The nanobody in these trials covered a mostly loop-built surface of magnesium-dependent phosphatase-1, from the PVC group of bacteria. That surface mixes aspartates and arginines with exposed aromatic and aliphatic side chains, some of them on short helices. All structures and binding outcomes here were computed, not measured.

Target sequence: MSRRIIFLDIDGVLNHWSSPPAPLYFPCDPANVACFNRLVATAGAEIVVSSDWRNIMSWERLCTILVQHGVSGEFVGKTPSLDREGPFDRRPIRGHEVDLWLKEERFEGEFVILDDRGDLEPHGHRLVRTDPEVGLVEADVQRAMQLLGGATDERNNVVDSPLLQNVRDDDL

Starting nanobody: QVQLVESGGGLVQPRGSLRLSCAASGFTGRIYRMSWYRQAPGKEREMVSTIYYGIIYANYSDSVKGRFTISRDNAKNTVYLHMNSLKPEDTAVYYCNAELTDDYPWGQGTQVTVSS

Predicted complex (target, then binder):
């Protein structure tokens, strides 16, 4: 099985800004986290953090906070940060930060980007764009699974039936 | 149309104080962060302070820590930079920048001059 990476934004994905007073579930909303955990487990994916949070605290503290709020899965790193080049630089940089990670890691597997923003050049075709009013929901999980090539199916490679539906959700 | 409007710059004596304002208008979606940058003549632009909207957190460059404070008024979509103990080295054009849902606007800048 080739590696599968989820590039994870946090604000507007694992939390949201809808009423009542937002963020009621800061830093993470349990329902958004539950959706994310199902995606990670079903896809057998590793996590790369692309959120601005990666720039304001240590990697160890960020992972600790996410785990304390129920996020599961393997955190394998964070995207590098690119600076804007001047006061009039309005180009989107998040997709280029993802691109740089892919190149530096020589990554050749499948990936998806979870983000509430739409400016992910050159990887916009890998984006599952969330609605920041509600965060990551089941419909987004289904779209992400499609981009990643479906559920983990290593046991199914020798037979044509999916045997995975019985096992992967026990860890949620 | 998205606009960031800075105000509050001016001439001030050393050890004085100023408050800069940056008001955001004309956007749809959310503000994720607001930042102050500055650029002195002949120097590279540098980040001064950033306030994040998802996490209640602010950071500062080392050169301004303990002297400058960033704050926000969400009802007015405005951030403030409270500058105290000003030094001649703080003389620069100060720019506001925002990260919005699908845009990264900049303001026109406001001049701060700390007399020697």
């Amino acid at each position: 099985m080739s590696r599968r990476i989820i590039f994870l934004d946090i604000d507007g994905v694992l939390n949201h800004w809808s009423s009542p007073p937002a963020p009621l579930y800061f830093p993470c909303d349990p329902a958004n986290v539950a959706c994310f955990n199902r995606l990670v487990a079903t896809a057998g994916a590793e996590i790369v953090v692309s959120s601005d949070w990666r720039n304001i605290m240590s990697w160890e503290r960020l992972c600790t906070i996410l785990v304390q709020h129920g996020v599961s899965g393997e955190f394998v790193g964070k995207t590098p940060s690119l600076d804007r080049e001047g006061p009039f630089d309005r180009r989107p940089i998040r997709g280029h930060e993802v691109d740089l990670w892919l190149k530096e890691e020589r990554f050749e597997g499948e990936f998806v980007i979870l983000d509430d923003r739409g400016d992910l050049e050159p990887h916009g075709h890998r984006l599952v764009r969330t609605d920041p009013e509600v965060g990551l929901v089941e419909a987004d999980v289904q779209r992400a699974m499609q981009l990643l090539g479906g559920a983990t199916d290593e046991r199914n490679n020798v037979v044509d039936s999916p045997l995975l539906q019985n096992v992967r959700d026990d860890d949620l | 149309q998205v606009q960031l409007v800075e105000s509050g710059g001016g001439l001030v004596q050393p050890r004085g104080s100023l408050r800069l304002s940056c008001a955001a208008s004309g956007f749809t979606g959310r503000i994720y962060r607001m930042s102050w940058y500055r650029q002195a003549p002949g120097k590279e632009r540098e980040m001064v302070s950033t306030i994040y909207y998802g996490i209640i957190y602010a950071n500062y460059s080392d050169s301004v820590k303990g002297r400058f404070t960033i704050s926000r008024d969400n009802a007015k979509n405005t951030v403030y930079l409270h500058m105290n103990s000003l030094k001649p080295e703080d003389t620069a054009v100060y720019y506001c920048n925002a990260e919005l849902t699908d845009d990264y606007p900049w303001g026109q800048g406001t001049q701060v001059t700390v007399s020697s």

Numbering runs sequentially along each chain, without an antibody scheme. Mutations were always in the binder, and the residues they touched belong to the target. Each trial was compared with the working design, the best one up to that point.

## Trial 1: Y32F

Binder Y32, in CDR1, lay against target W17, D116 and R117 and hydrogen-bonded to D116. Y32F was a predicted loss for binding and was dropped. The variant could not be placed reliably on the target. Phenylalanine lacks the hydroxyl, so D116 may have lost a polar partner.

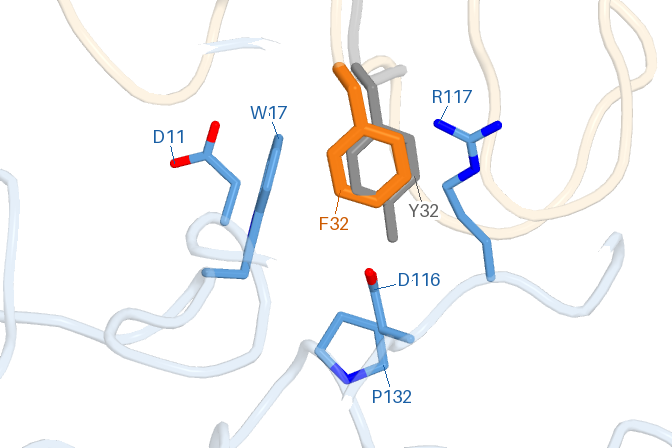
Y32F near target W17, D116 and R117, with the old side chain gray, the new one orange and the target blue. The close-ups each come from a single predicted structure, whose polar contacts are dashed; the discussion ignores those that don't recur across predictions.

## Trial 2: Y32K

The same tyrosine, with its hydrogen bond to target D116, became lysine. Following Y32K, the complex was predicted to be less stable, and Y32 stayed. No dependable binding geometry emerged. In this design, a positive charge apparently did not make up for the ring.

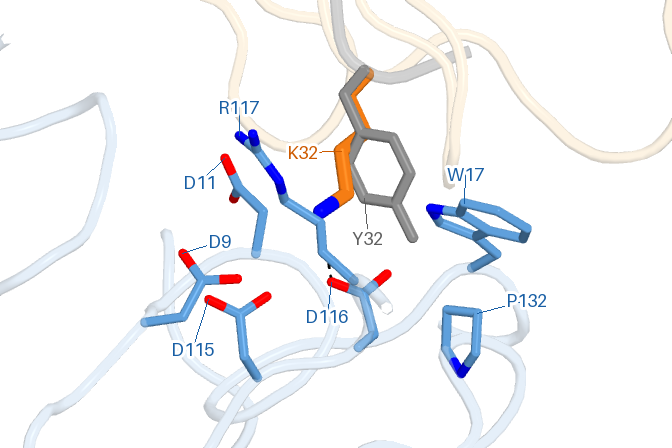
Y32K among target D9, D11, W17, D116 and R117.

## Trial 3: G54A+D102Y

Binder G54, in CDR2, grazed target D11 and W17. In CDR3, D102 formed a salt bridge with R129 and a hydrogen bond to the G118 backbone. The variant was predicted to bind less tightly than the working design and was discarded. Its placement was uncertain, though tyrosine could not have kept the salt bridge.

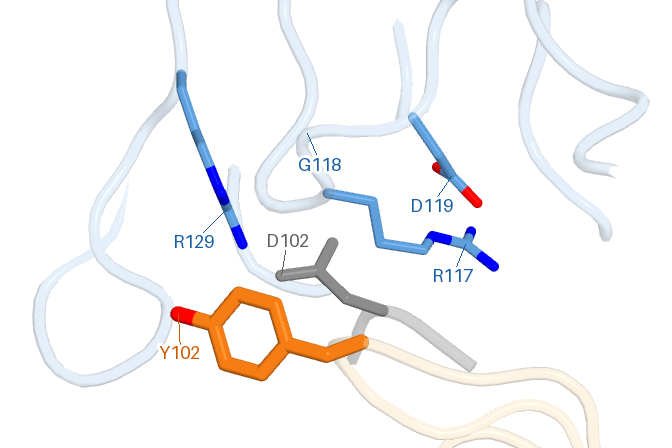
D102Y, overlaid on the earlier pose, near target G118, D119 and R129.

## Trial 4: G54R+I55V+I56V+Y57F

In CDR2, G54 skimmed target D11 and W17, I55 rested on target W53 and I56, and Y57 also met target I56. The binder's own I56 had no steady partner. In summary, the set was a predicted improvement and became the working design.

R54 now lay along D11 and W17, forming a salt bridge with D11 and a hydrogen bond to N15. V55 kept W53, F57 kept target I56, and V56 only brushed L24. Arginine's long, positive side chain suits an aspartate beside a tryptophan, but this trial could not separate the mutations.

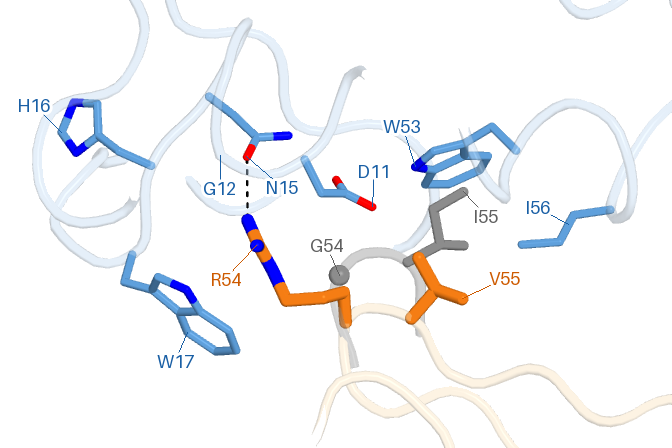
G54R and I55V beside target D11, N15, W17, W53 and I56.

## Trial 5: Y52T+F57N

Binder Y52 leaned on target D52 and I56, and F57 shared I56. Y52T+F57N was expected to weaken binding and was set aside. The model gave no trustworthy arrangement, but smaller polar residues would probably cover the greasy isoleucine poorly.

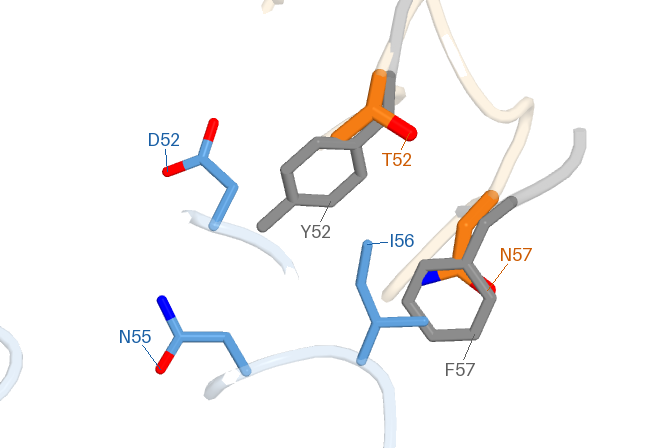
Y52T and F57N, overlaid on the earlier pose, near target D52, N55 and I56.

## Trial 6: R54S+V55I+T101V+Y104Q

Binder R54 engaged target D11, N15 and W17, while V55 touched W53. T101 lightly met R117 and R129, and Y104 lay against R84, R90, R91 and P92. The combination was a predicted loss for binding and was not kept. With its position unresolved, the shortening of R54 and the removal of the Y104 ring were both plausible causes.

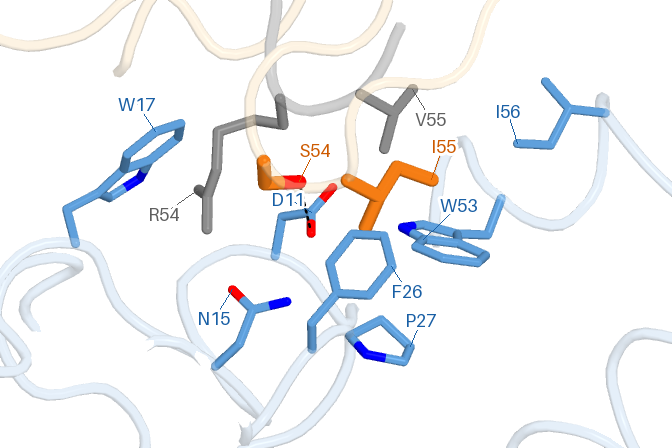
R54S and V55I near target D11, N15, W17 and W53.

## Trial 7: Y32T+D102Y

Binder Y32 hydrogen-bonded to target D116, and D102 held R129 and the G118 backbone. Following Y32T+D102Y, the modelled complex was far less stable, so the working design stood. No reliable structure resulted. Threonine was probably too short to reach D116, and the charge pairing with R129 was removed too.

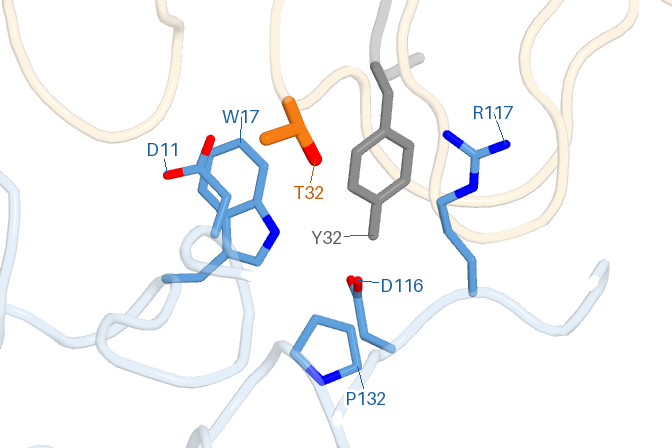
Y32T beside target W17, D116 and R117.

## Trial 8: R33H+R54T+D102A+P105W

Binder R33, R54 and D102 formed salt bridges with target D52, D11 and R129, respectively, while P105 grazed R90. The variant was predicted to bind less tightly than the working design and was dropped. It could not be positioned with confidence, perhaps because so much charge pairing went at once.

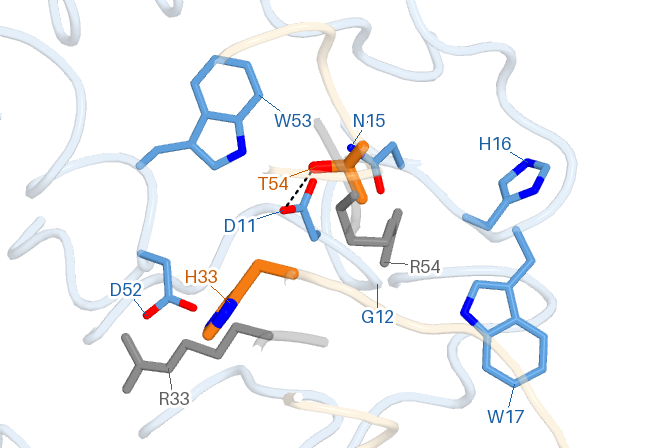
R54T and R33H near target D11, W17 and D52.

## Trial 9: R30M+R54F+V55P+E99A

Binder R30 and R54 both lay on target W17 and paired with E133 and D11, respectively. V55 touched W53, and E99 paired with R117. Overall, this was a large predicted setback, and nothing was carried forward. The geometry was uncertain. Nonpolar replacements could not supply the salt bridges, and proline may have strained CDR2.

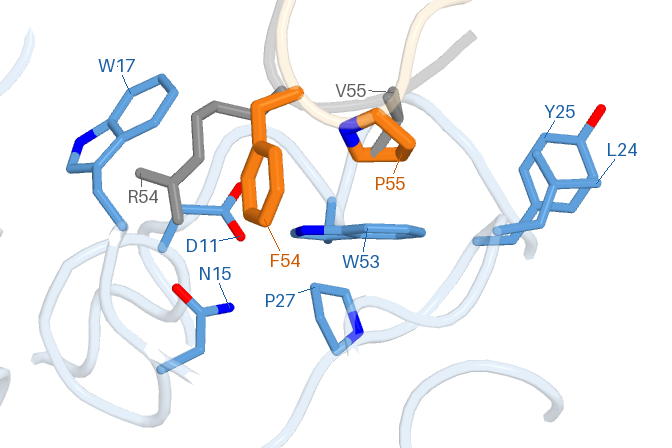
R54F and V55P, overlaid on the earlier pose, near target D11, W17 and W53.

## Trial 10: F57Y

Binder F57, resting on target I56, returned to tyrosine. F57Y was expected to leave binding about as it was, and F57 stayed. Tyrosine still covered I56, although the D102 hydrogen bond to target G118 and the Y104 contact with R91 disappeared. Either ring seemed to serve, suggesting that Y57F contributed little in trial 4.

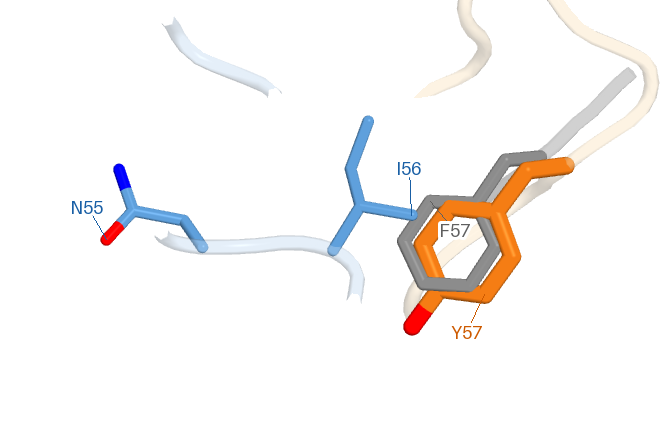
F57Y beside target N55 and I56.

## Trial 11: R30I+R54K+N97T+L100P

Binder R30 touched target W17 and E133, and R54 engaged D11, N15 and W17. N97 and L100 made only glancing contact with R84 and R117, respectively. The set was a large predicted loss for binding and was rejected. No credible placement was found. Lysine preserved the charge at 54 without arginine's flat hydrogen-bonding group, but a proline in CDR3 could equally have been responsible.

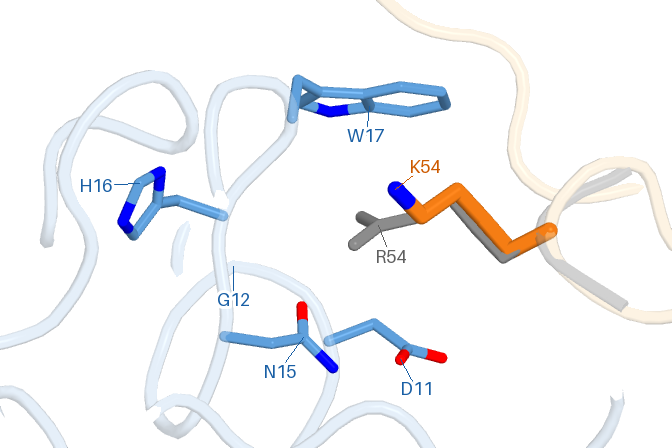
R54K, overlaid on the earlier pose, near target D11, N15 and W17.

## Trial 12: Y52L+E99D

Binder Y52 lay against target D52 and I56, and E99 formed a salt bridge with R117. Following Y52L+E99D, the complex was predicted to be far more stable, and this became the working design.

L52 kept both neighbors and added W53. D99 retained R117, despite sitting near the like charge of target D52. Elsewhere, binder T50 reached target I56, while R54 gave up its D11 salt bridge and settled against N15 and H16. Branched leucine may have fitted the hydrophobic patch more snugly, though neither mutation was tested alone.

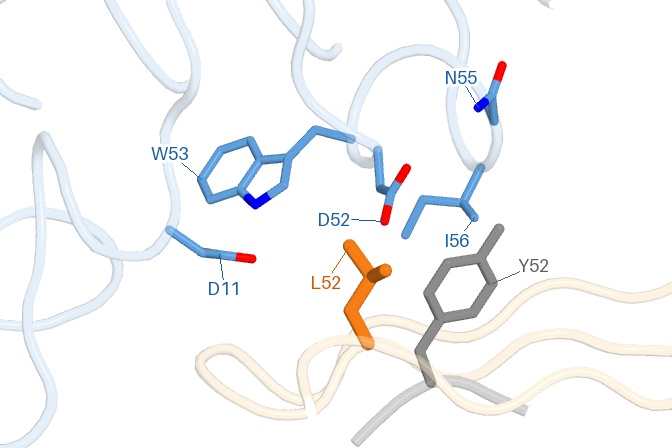
Y52L against target D52, W53 and I56.

## Trial 13: R33H+R54T+F57I+Y104V

Binder R33 paired with target D52, and R54 spanned D11 and N15 through W17. F57 now covered W53, M57 and I65, while Y104 lay on R84 and hydrogen-bonded to R117. The variant was predicted to bind far less tightly than the working design and was discarded.

H33 traded the salt bridge for a hydrogen bond, T54 reached only D11, I57 kept only M57, and V104 had no steady partner. The smaller side chains probably left too much surface uncovered.

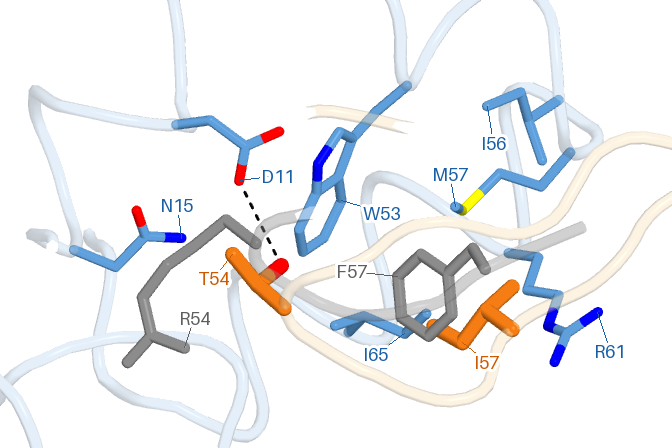
R54T and F57I near target D11, W53, M57 and I65.

## Trial 14: R54G

Binder R54 lay across target D11, N15, H16 and W17 and hydrogen-bonded to the H16 backbone. In summary, R54G was a large predicted setback, and arginine stayed.

Glycine merely brushed L24. The binder shifted, separating R30 from target E133 and F57 from W53. This single mutation suggested that R54 anchored the pose, even without its earlier salt bridge.

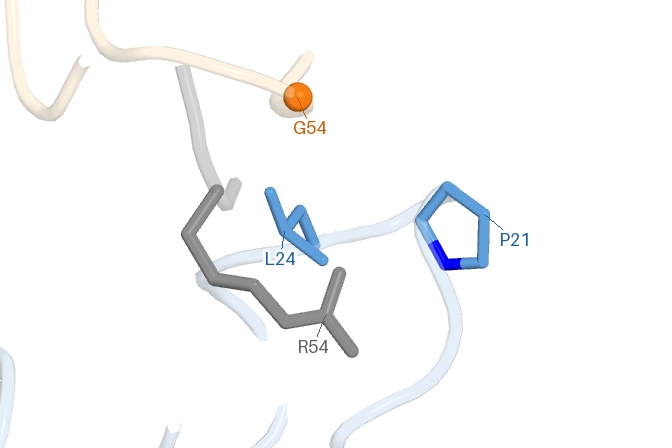
R54G near target P21 and L24, with the old binder overlaid on the new pose.

## Trial 15: R30S+Y32R

Binder R30 and Y32 both touched target W17, with R30 paired to E133 and Y32 hydrogen-bonded to D116. R30S+Y32R was expected to weaken binding and was not adopted.

S30 hardly reached W17. R32 kept W17 and formed a salt bridge with D116, but lay near the positive R117. Either that repulsion or the lost contacts at 30 may have outweighed the new pairing.

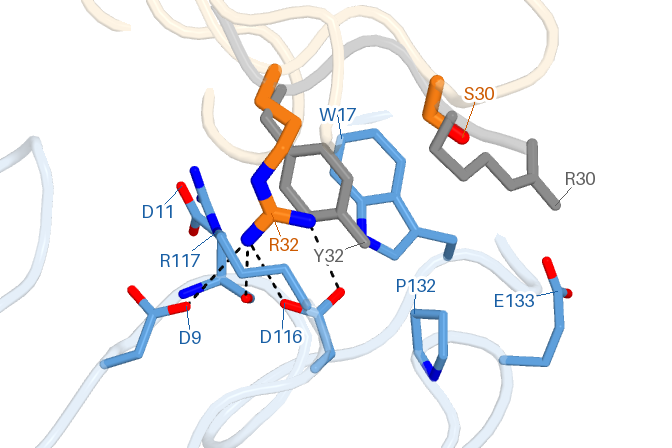
Y32R and R30S near target W17, D116, R117 and E133.

## Trial 16: Y104K+P105M

Binder Y104 rested on target R84 and hydrogen-bonded to R117, while P105 skimmed R90. The pair was predicted to be roughly binding-neutral, and the working design stood.

Both new side chains made only faint contacts around D89, and D102 lost its salt bridge with target R129. A new hydrogen bond from the binder's L100 backbone to R117 may have compensated.

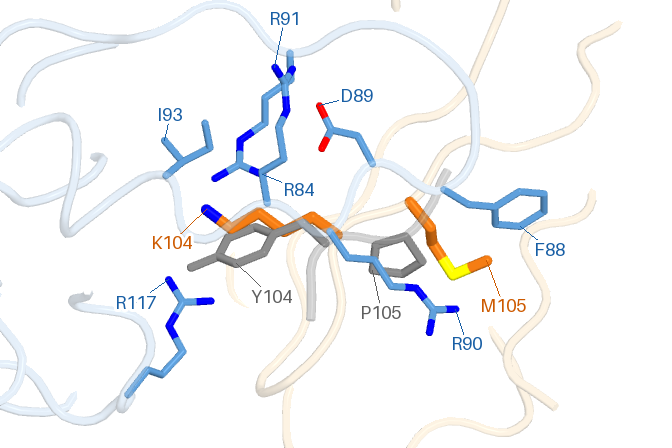
Y104K and P105M near target R84, D89, R90 and R117.

## Trial 17: Y32K

Binder Y32 still touched target W17 and hydrogen-bonded to D116. Following Y32K, the complex was predicted to be more stable, and the mutation was carried forward.

K32 formed salt bridges with D9 and D116 and a hydrogen bond to the D11 backbone. Placing its amine in this acidic cluster apparently outweighed the nearby charge of R117. The same mutation had lost in trial 2, so the intervening CDR2 and CDR3 changes presumably let lysine settle there.

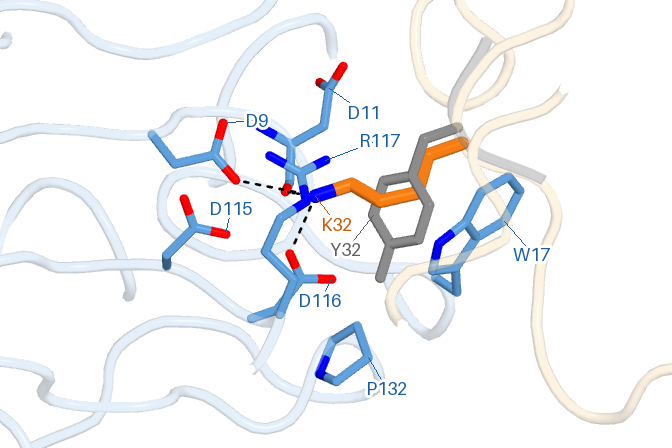
Y32K among target D9, D11, D116 and R117.

## Trial 18: R30M

Binder R30 lay on target W17 and formed a salt bridge with E133. The R30M variant was predicted to bind about as tightly as the working design, so R30 stayed.

Methionine touched D11 and W17, and the binder shifted, bringing R54 to target F26 and V55 to I65. The new packing may have offset the missing salt bridge.

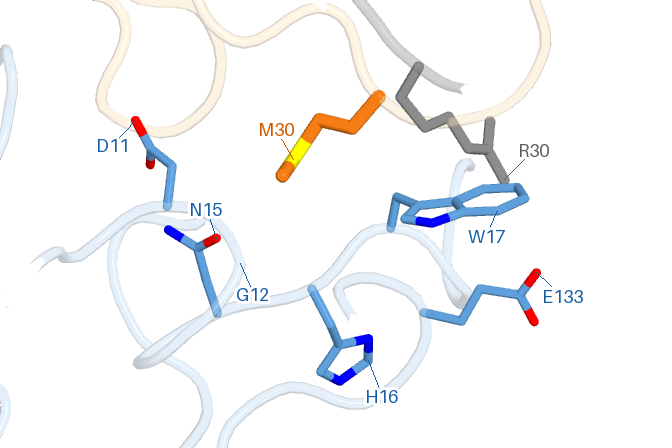
R30M near target D11, W17 and E133.

## What this target wants from a binder

The best design came from trial 17 and carried Y32K+Y52L+G54R+I55V+I56V+Y57F+E99D. It was predicted to bind far better than the start, with a confidently modelled interface.

Final nanobody: QVQLVESGGGLVQPRGSLRLSCAASGFTGRIKRMSWYRQAPGKEREMVSTILYRVVFANYSDSVKGRFTISRDNAKNTVYLHMNSLKPEDTAVYYCNADLTDDYPWGQGTQVTVSS

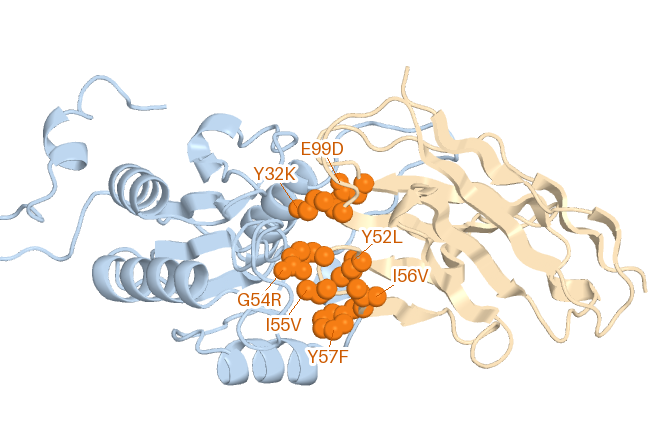
The final complex, with the target pale blue, the binder pale orange and side chains that differ from the start as orange spheres.

The predictions favored arginine at binder position 54, lying along target D11, H16 and W17. They favored lysine at 32, facing D9 and D116, but only once the other mutations were in place. The hydrophobic patch around target W53, I56, M57 and I65 was best covered by leucine at 52, valine at 55 and an aromatic ring at 57, although the leucine and valine were never tested alone.

Charge pairs completed the modelled interface: binder R33 with target D52, D99 with R117, D102 with R129 and D103 with R90. Framework R45, Y95 and W106 rested on the target loop around G86 and P87. Position 30 tolerated methionine, and 104 and 105 tolerated a joint change.

The predictions argued against shrinking R54, putting small polar residues on the hydrophobic patch, or removing several salt bridges together. They also showed that a mutation disfavored in one design could be favored in another.